# Mutating an antibody Fv against an MmcQ-like protein

The surface this Fv covered on its target, an MmcQ-like protein from Porphyromonas, was mostly loops and neighboring strands, with aromatic side chains among charged ones. Every structure and binding outcome here was computed, with nothing measured.

Target: MTDIIQVREFCLSLPEATESFPFDDQTLVFKVMGKIFAIIPLDEEKESVALKSTEEVARKIRERYDSNVIPAPHLNKKYWSRIRLQREIPSALVEQLIKHSYCCVVKKLPKYLIKEYPQLLSVDDEAFDF

Starting Fv: VH: EVQLVQSGAEVKKPGASVKVSCKASGYIFTDYWIYWVRQAPGQGLEWIGEIILSADEINFNEKFKSRATLTVDTSTSTAYLELSSLRSEDTAVYYCARAFSDTYWGQGTLVTVSS VL: DIQMTQSPSSLSASVGDRVTITCKASQNIEKYLAWFQQKPGKAPKGLIRSAKTLQSGVPSRFSGSGSGTDFTLTISSLQPEDFATYYCQQLYDSELTFGQGTKVEIK

This is the structural model for those sequences.
């Protein structure tokens, strides 16, 4: 994924994903069952996406891509990273990170939602090759 | 149209607890975060902590982490701050605020801790 | 945590004056800085978000500038209702912090 349009399309392809501008017309937010899994700031010069991960994944991707993967603002920096969409970041890695974020969020949803929407578990959270 | 209405003033003895409510209206309650701030007499603003429902996050100023509890009731669009083991230095006006985008503040709740 | 330092701590100015207040962060906070106004006995009121974005309903005489570590609030023509204490706040970190405040008194 090389731009925010591709990122948006991929986010919306995930089960029960929705998009909205809940805060202002400059912040595109993607949710699953009311919980944020991706944020695209539209008012920034460089295109980026904020994504959730495990602490270990966040630490490893920031270490590997230190100029293009940094802690996200506002949210808990232990788990939320800002991924700048630059050529140095592989497109397949961005897709994997989006899926990982989605899965991290789904894992914490109430069990009755998982029971009602089993397709939420259909997204593969593949191991990262660092 | 955005309104945050807080519960009334409280008088407490040292060692007690207080629970301040903050009822929100005029927006989608679960889309924004609520944070709590206090202001001791003649002093500046001190951030206590926040709850971000859409991100499943609760964050605290370390000073308050052991004594503060933040909760919400989404059915009534109401946020709560509970502060335990009160001391005289906890005497302050306590505010809730809705953040992320434009910030709106509650009217404040005076909590007086005296023996 | 991120420390926010305001200058000056207080100032006096006349109606019509241009007033500037500065806020310095102890580390880079990018644009994640808000400004608030508080009048005696009242709750704070939001003025500026994201360093320079005017909150809805705030008069255009208020403006914000800066990024990184150095930020400025400007009141282009001070009005009698602008007598207040002004606070900056960083929202870059999950532990939010305020500046110590700047009291603006009208002569």
């Amino acid at each position: 994924m090389t731009d925010i349009i591709q990122v948006r399309e991929f986010c919306l392809s995930l089960p029960e994903a929705t998009e909205s501008f809940p805060f202002d017309d400059q912040t595109l937010v993607f949710k699953v069952m009311g919980k944020i899994f991706a944020i695209i700031p539209l008012d920034e010069e460089k295109e980026s996406v904020a994504l959730k991960s495990t602490e270990e994944v966040a630490r490893k991707i920031r270490e590997r891509y230190d100029s293009n993967v940094i802690p996200a603002p506002h949210l808990n920096k232990k788990y939320w990273s800002r991924i700048r969409l630059q050529r140095e970041i592989p497109s397949a890695l961005v897709e994997q990170l989006i899926k990982h974020s989605y899965c991290c969020v789904v894992k914490k949803l109430p069990k009755y939602l998982i029971k009602e929407y089993p397709q939420l578990l259909s997204v593969d959270d593949e191991a990262f090759d660092f | 149209e955005v309104q945050l209405v807080q519960s009334g003033a409280e008088v407490k003895k040292p060692g007690a607890s207080v629970k301040v409510s903050c009822k929100a209206s005029g927006y989608i309650f679960t889309d924004y975060w609520i944070y709590w701030v206090r202001q001791a007499p003649g002093q500046g603003l001190e951030w206590i902590g926040e709850i971000i429902l859409s991100a499943d996050e609760i964050n605290f100023n370390e000073k308050f982490k052991s004594r503060a509890t933040l909760t919400v009731d989404t059915s009534t669009s109401t946020a709560y701050l509970e502060l335990s083991s009160l001391r005289s230095e906890d005497t302050a006006v306590y505010y809730c605020a809705r953040a992320f985008s434009d910030t709106y503040w509650g009217q404040g709740t005076l909590v007086t801790v005296s023996s | 945590d991120i420390q926010m330092t305001q200058s000056p701590s207080s100032l006096s100015a006349s109606v019509g004056d241009r007033v500037t207040i500065t806020c310095k962060a102890s580390q880079n906070i990018e644009k994640y800085l808000a400004w608030f106004q508080q009048k005696p006995g009242k709750a704070p009121k939001g003025l500026i978000r994201s360093a320079k974005t005017l909150q809805s309903g705030v008069p255009s005489r208020f403006s914000g500038s800066g990024s990184g570590t150095d930020f400025t609030l400007t009141i282009s023509s001070l009005q009698p209702e602008d007598f207040a204490t002004y606070y900056c706040q960083q929202l870059y970190d999950s532990e939010l912090t305020f500046g110590q405040g700047t009291k603006v008194e009208i002569k």

HC and LC mark the binder's heavy and light chains, each numbered sequentially, and residues without a chain label are the target's. The parent sequence is the best design up to that point.

## Variant 1

The mutations were serine in place of HC Asp31 (CDR-H1) and glycine in place of HC Ser54 (CDR-H2). The predicted hold on the target was far looser.

HC Asp31 had formed a salt bridge with Lys31, and HC Ser54 a backbone hydrogen bond with Ile36. The variant could not be placed reliably, so lost charge and added flexibility were only possible causes.

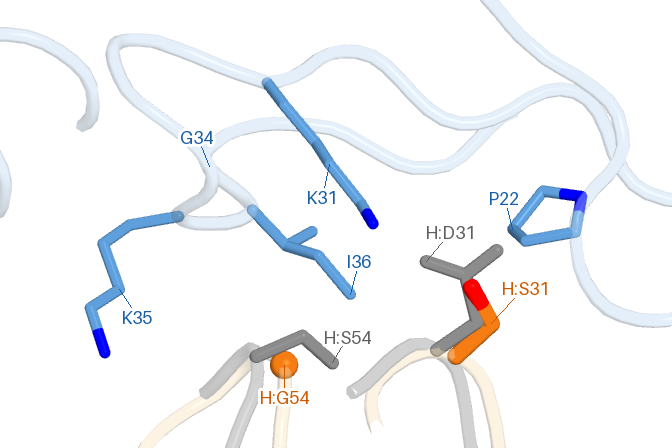
Serine at HC 31 and glycine at HC 54 near Pro22, Lys31 and Ile36, with old side chains gray, new ones orange and target residues blue. Dashes in these pictures mark polar contacts in a single prediction; the text goes by what most predictions agree on, which may be fewer bonds.

## Variant 2

With histidine in place of HC Tyr32, arginine in place of HC Leu53 and serine in place of LC Leu91 (CDR-L3), the complex was likely no different from the parent's.

Their respective hydrogen bonds to Pro22, Lys35 and His74 survived, all involving backbone atoms. The histidine lost tyrosine's contact with Phe23, and the arginine put positive charge beside Lys35, with no evident net cost.

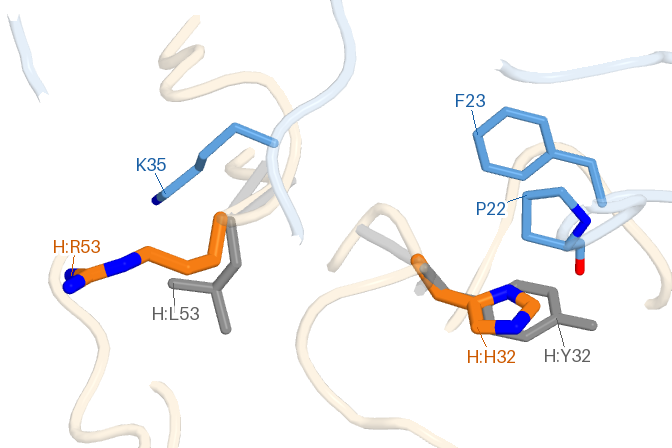
Histidine at HC 32 and arginine at HC 53 beside Pro22, Phe23 and Lys35.

## Variant 3

Valine in place of HC Asp56, isoleucine in place of HC Phe100 (CDR-H3) and aspartate in place of LC Tyr92 made a far poorer predicted binder.

The old residues had respectively paired with Lys35, rested on Phe23, and lain against Pro73 and Lys77. No trustworthy pose emerged to show which mattered.

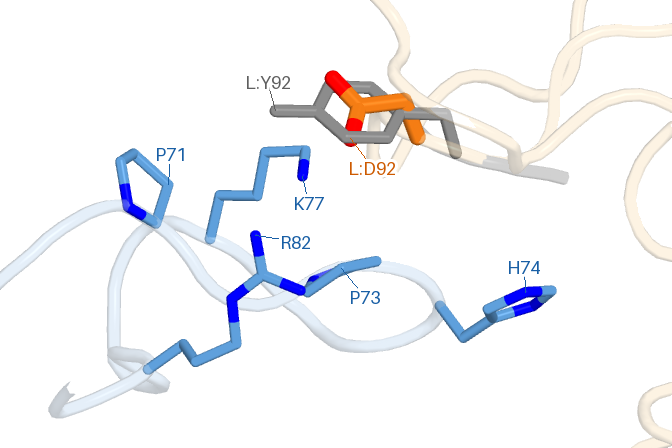
Aspartate at LC 92 near Pro73, His74 and Lys77.

## Variant 4

Carrying proline in place of HC Phe100, glycine in place of HC Ser101 and serine in place of LC Leu91, the binder was expected to attach more firmly. This became the parent sequence.

Proline kept the Phe23 contact, while glycine gave up a hydrogen bond to that residue's backbone. LC 91 still bonded to His74, and HC Trp33 newly reached Phe23. A less bulky CDR-H3 may have let it settle there.

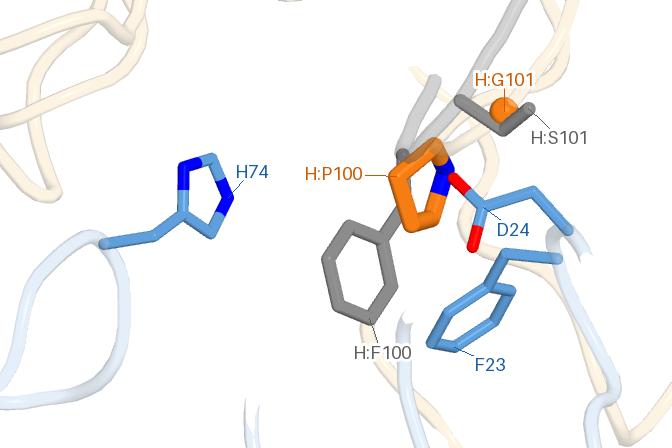
Proline at HC 100 and glycine at HC 101 near Phe23 and Asp24.

## Variant 5

When tyrosine in place of HC Trp33, glutamate in place of HC Ser54 and threonine in place of HC Ala99 were introduced, the modelled complex was much weaker.

Tryptophan had spanned Phe23, His74 and Leu75, whereas tyrosine kept only His74. That lost hydrophobic contact plausibly outweighed glutamate's new salt bridge to Lys31. HC 99 had no consistent partner either way.

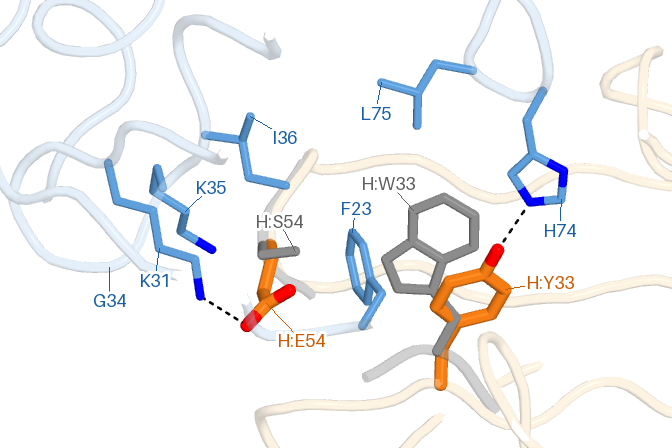
Tyrosine at HC 33 and glutamate at HC 54 with Phe23, Lys31, His74 and Leu75.

## Variant 6

Next came leucine in place of HC Asp56 and valine in place of HC Gly101. The predicted grip loosened greatly.

Leucine touched Lys35 and Lys108 but could not keep the Lys35 salt bridge. Valine leaned on Phe23, perhaps crowding out HC Trp33, which lost that contact. HC Glu50 also lost its hydrogen bond to His74.

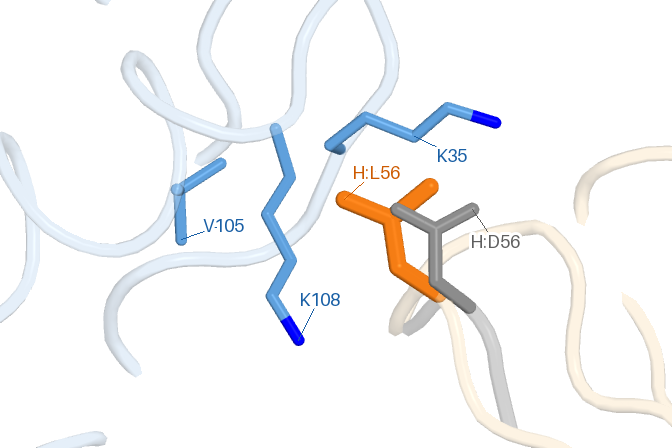
Leucine at HC 56 near Lys35 and Lys108.

## Variant 7

With histidine in place of HC Tyr32 and valine in place of LC Ile29 (CDR-L1), the complex was likely tighter, and both mutations were carried forward.

Like tyrosine, histidine bonded to the Pro22 backbone and touched Phe23. LC 29 had no lasting target contact before or after, so the contacts left this gain unexplained.

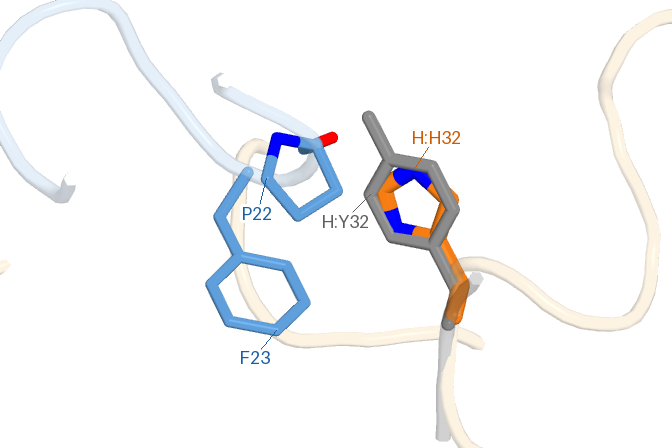
Histidine at HC 32 beside Pro22 and Phe23.

## Variant 8

Relative to the parent sequence, isoleucine in place of HC Leu53 and tyrosine in place of LC Ser91 made a roughly equivalent predicted binder.

The positions still bonded to Lys35 and His74 respectively through their own backbones, which probably explained the tolerance.

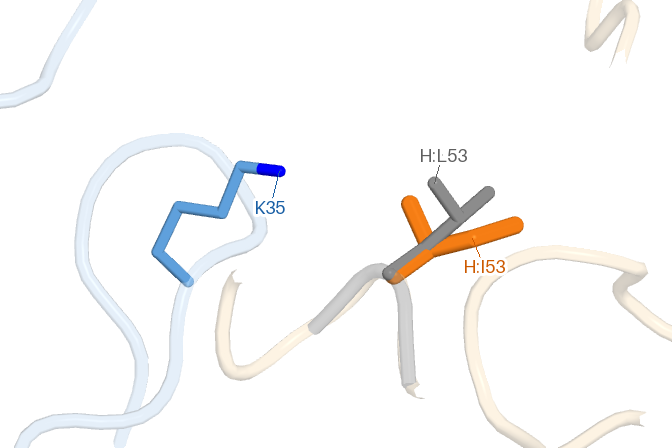
Isoleucine at HC 53 next to Lys35.

## Variant 9

Carrying tyrosine in place of HC His32 and aspartate in place of HC Ser54, the binder was expected to attach less firmly.

Tyrosine matched histidine's contacts, and aspartate kept the Ile36 bond while adding a salt bridge to Lys31. The contacts offered no reason for the decline, though the tyrosine undid part of variant 7.

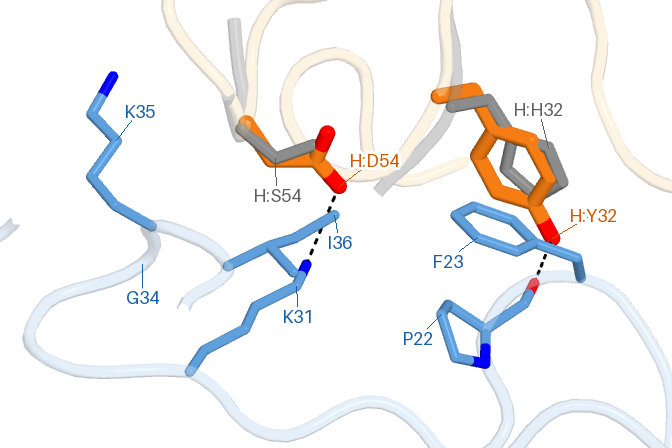
Tyrosine at HC 32 and aspartate at HC 54 with Pro22, Phe23, Lys31 and Ile36.

## Variant 10

When asparagine in place of HC Ala55, aspartate in place of HC Glu57 and alanine in place of LC Ser94 went in, the computed complex was far weaker.

Glutamate had lain along Leu75 and hydrogen-bonded to Trp80 and the Asn76 backbone. Aspartate, a carbon shorter, apparently could not reach. Asparagine gained contact with Trp80, but LC 94 lost its backbone bond to His74, and HC Trp33 left Phe23.

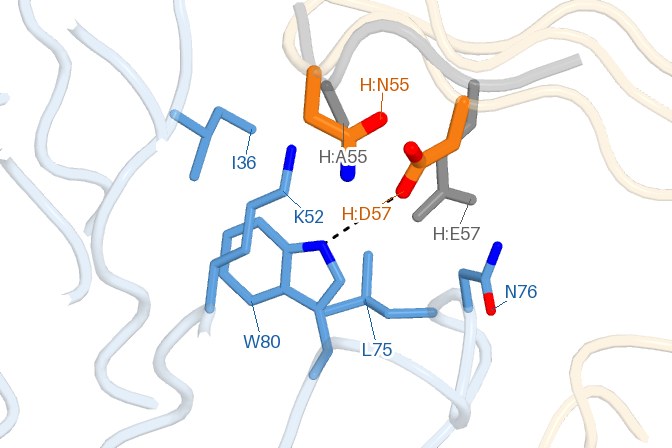
Asparagine at HC 55 and aspartate at HC 57 near Leu75, Asn76 and Trp80.

## Variant 11

The mutations were asparagine in place of HC Asp31, arginine in place of LC Tyr32 and asparagine in place of LC Tyr92. The predicted hold was neither tighter nor looser.

The Lys31 salt bridge disappeared. Arginine stayed against Pro73 and paired with Glu44, though near the like-charged Arg82. LC 92 lost tyrosine's packing but kept its backbone bonds to His74 and Lys77. Gains and losses may have cancelled.

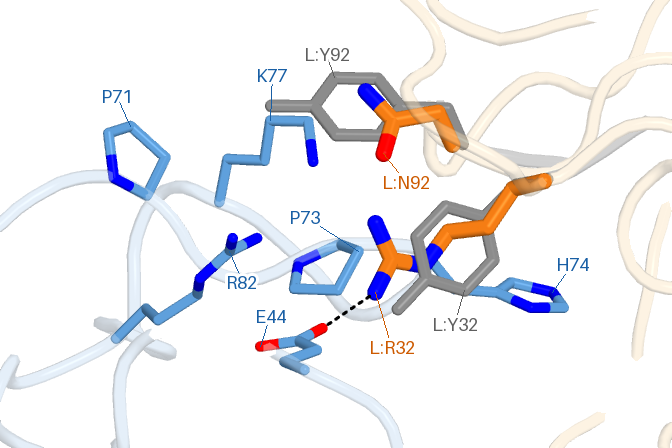
Arginine at LC 32 and asparagine at LC 92 among Glu44, Pro73, His74, Lys77 and Arg82.

## Variant 12

The complex bearing methionine in place of HC Glu57 and arginine in place of LC Tyr32 was likely looser.

Methionine still covered Leu75 and Asn76 but lacked the carboxylate that had bonded to Asn76 and Trp80, a plausible cause. Arginine kept the Pro73 contact, this time without pairing with Glu44.

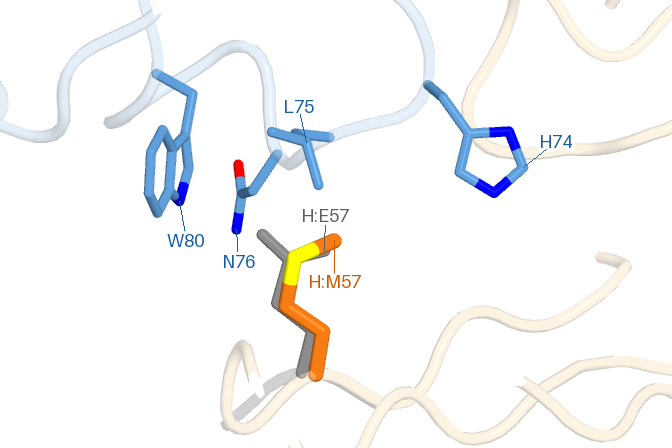
Methionine at HC 57 near Leu75, Asn76 and Trp80.

## Variant 13

Tyrosine in place of HC Glu50 (CDR-H2), aspartate in place of HC Leu53 and valine in place of LC Tyr32 made a much poorer predicted binder.

Aspartate gained a salt bridge to Lys35, and LC 32 traded Pro73 for His74. The bulky tyrosine lost glutamate's hydrogen bond to His74 and only grazed that loop. It may have disturbed its neighbors too, since HC Ile52 left Leu75 and HC Glu57 released Trp80.

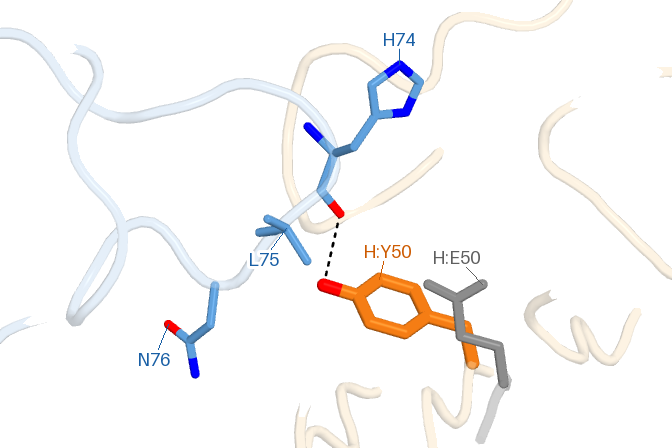
Tyrosine at HC 50 near His74, Leu75 and Asn76.

## Variant 14

Carrying tyrosine in place of LC Glu30 and aspartate in place of LC Tyr32, the binder was expected to attach about as firmly.

LC 30 lost both its salt bridge to Arg82 and its unfavorable proximity to Glu44, settling against Ile70. Aspartate hardly reached Pro73, where tyrosine had rested, but LC Lys31 paired with Glu44, perhaps compensating.

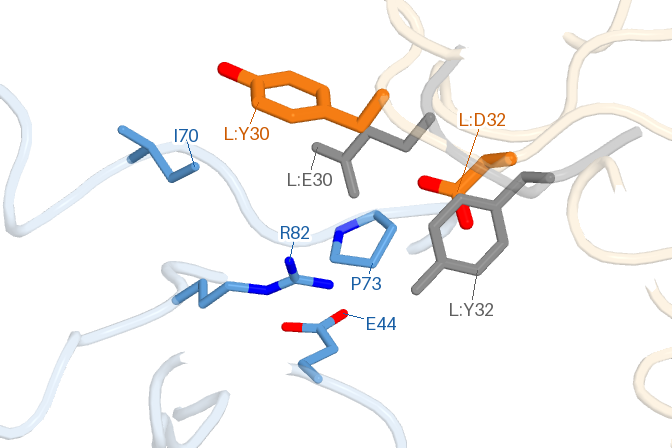
Tyrosine at LC 30 and aspartate at LC 32 with Glu44, Ile70, Pro73 and Arg82.

## Variant 15

When phenylalanine in place of HC Trp33 and glutamate in place of HC Leu53 were introduced, the modelled complex was tighter. This became the parent sequence.

Phenylalanine covered Phe23, His74 and Leu75 as tryptophan had, with a smaller ring. Glutamate kept the backbone bond to Lys35 and added a salt bridge. That may have helped, although the same pairing had not rescued variant 13.

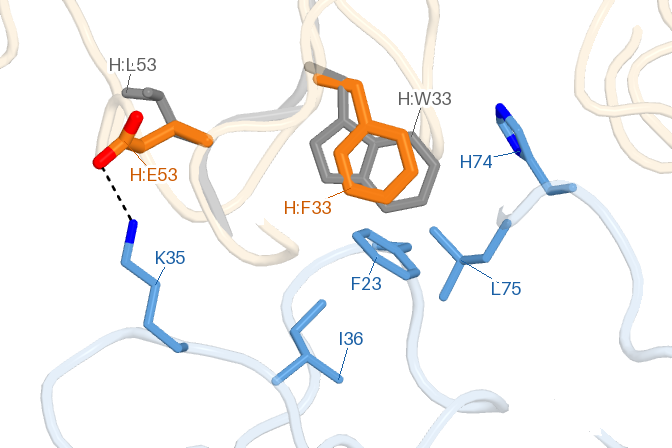
Phenylalanine at HC 33 and glutamate at HC 53 with Phe23, Lys35, His74 and Leu75.

## Variant 16

Then came leucine in place of LC Tyr92 and alanine in place of LC Ser94. The predicted hold was essentially unchanged.

Leucine kept the Pro73 contact and the His74 backbone bond but let go of Lys77. LC Ser91 gained a backbone bond to His74, possibly offsetting that. LC 94 remained marginal.

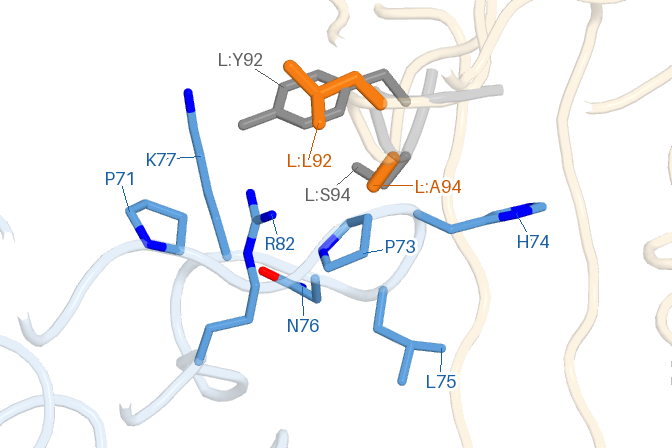
Leucine at LC 92 and alanine at LC 94 near Pro73, His74 and Lys77.

## Variant 17

With tyrosine in place of HC His32 and tyrosine in place of HC Phe33, the complex was likely looser.

HC Tyr32 kept the Pro22 bond and added contact with Phe23. HC Tyr33 hydrogen-bonded to His74 but, as in variant 5, lost Phe23 and Leu75, suggesting that its hydroxyl suited this hydrophobic patch poorly.

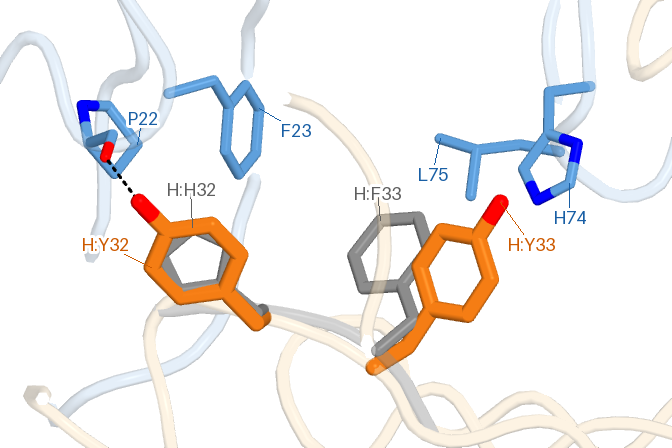
Tyrosines at HC 32 and 33 with Pro22, Phe23, His74 and Leu75.

## The final design and what the target wanted

Variant 15 was the best overall, predicted to bind far better than the start, with a confidently modelled interface. It carried HC His32, Phe33, Glu53, Pro100 and Gly101, plus LC Val29 and Ser91.

Final Fv: VH: EVQLVQSGAEVKKPGASVKVSCKASGYIFTDHFIYWVRQAPGQGLEWIGEIIESADEINFNEKFKSRATLTVDTSTSTAYLELSSLRSEDTAVYYCARAPGDTYWGQGTLVTVSS VL: DIQMTQSPSSLSASVGDRVTITCKASQNVEKYLAWFQQKPGKAPKGLIRSAKTLQSGVPSRFSGSGSGTDFTLTISSLQPEDFATYYCQQSYDSELTFGQGTKVEIK

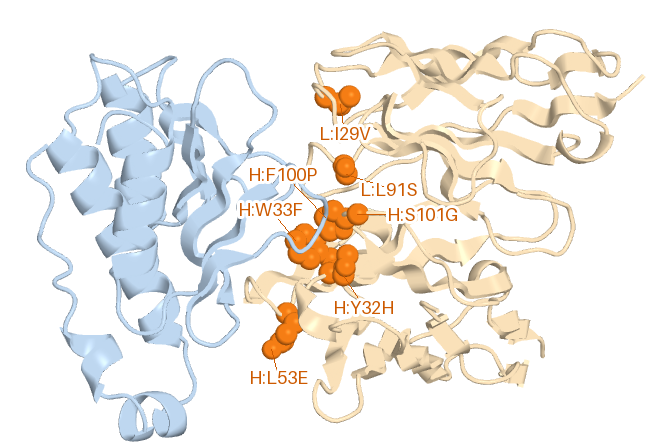
The final complex, with the target pale blue, the binder pale orange and side chains differing from the start as orange spheres.

No mutation was tested alone, so these preferences are inferences. The predictions favored a heavy chain covering Phe23, His74 and Leu75 with phenylalanine or tryptophan at HC 33, beside a compact proline-glycine pair at HC 100 and 101. They leaned toward histidine at HC 32, by Pro22.

They also favored an acidic CDR-H2: HC Glu50 for His74, HC Glu53 and Asp56 for Lys35, and HC Glu57 for Asn76 and Trp80. LC 30, 32, 91 and 92 could all change in variants with little predicted effect.

The things to avoid, on these predictions, were tyrosine at HC 33 or 50, a hydrophobic residue at HC 56, a shorter or uncharged one at HC 57, and replacing HC Ser54, even for a salt bridge to Lys31.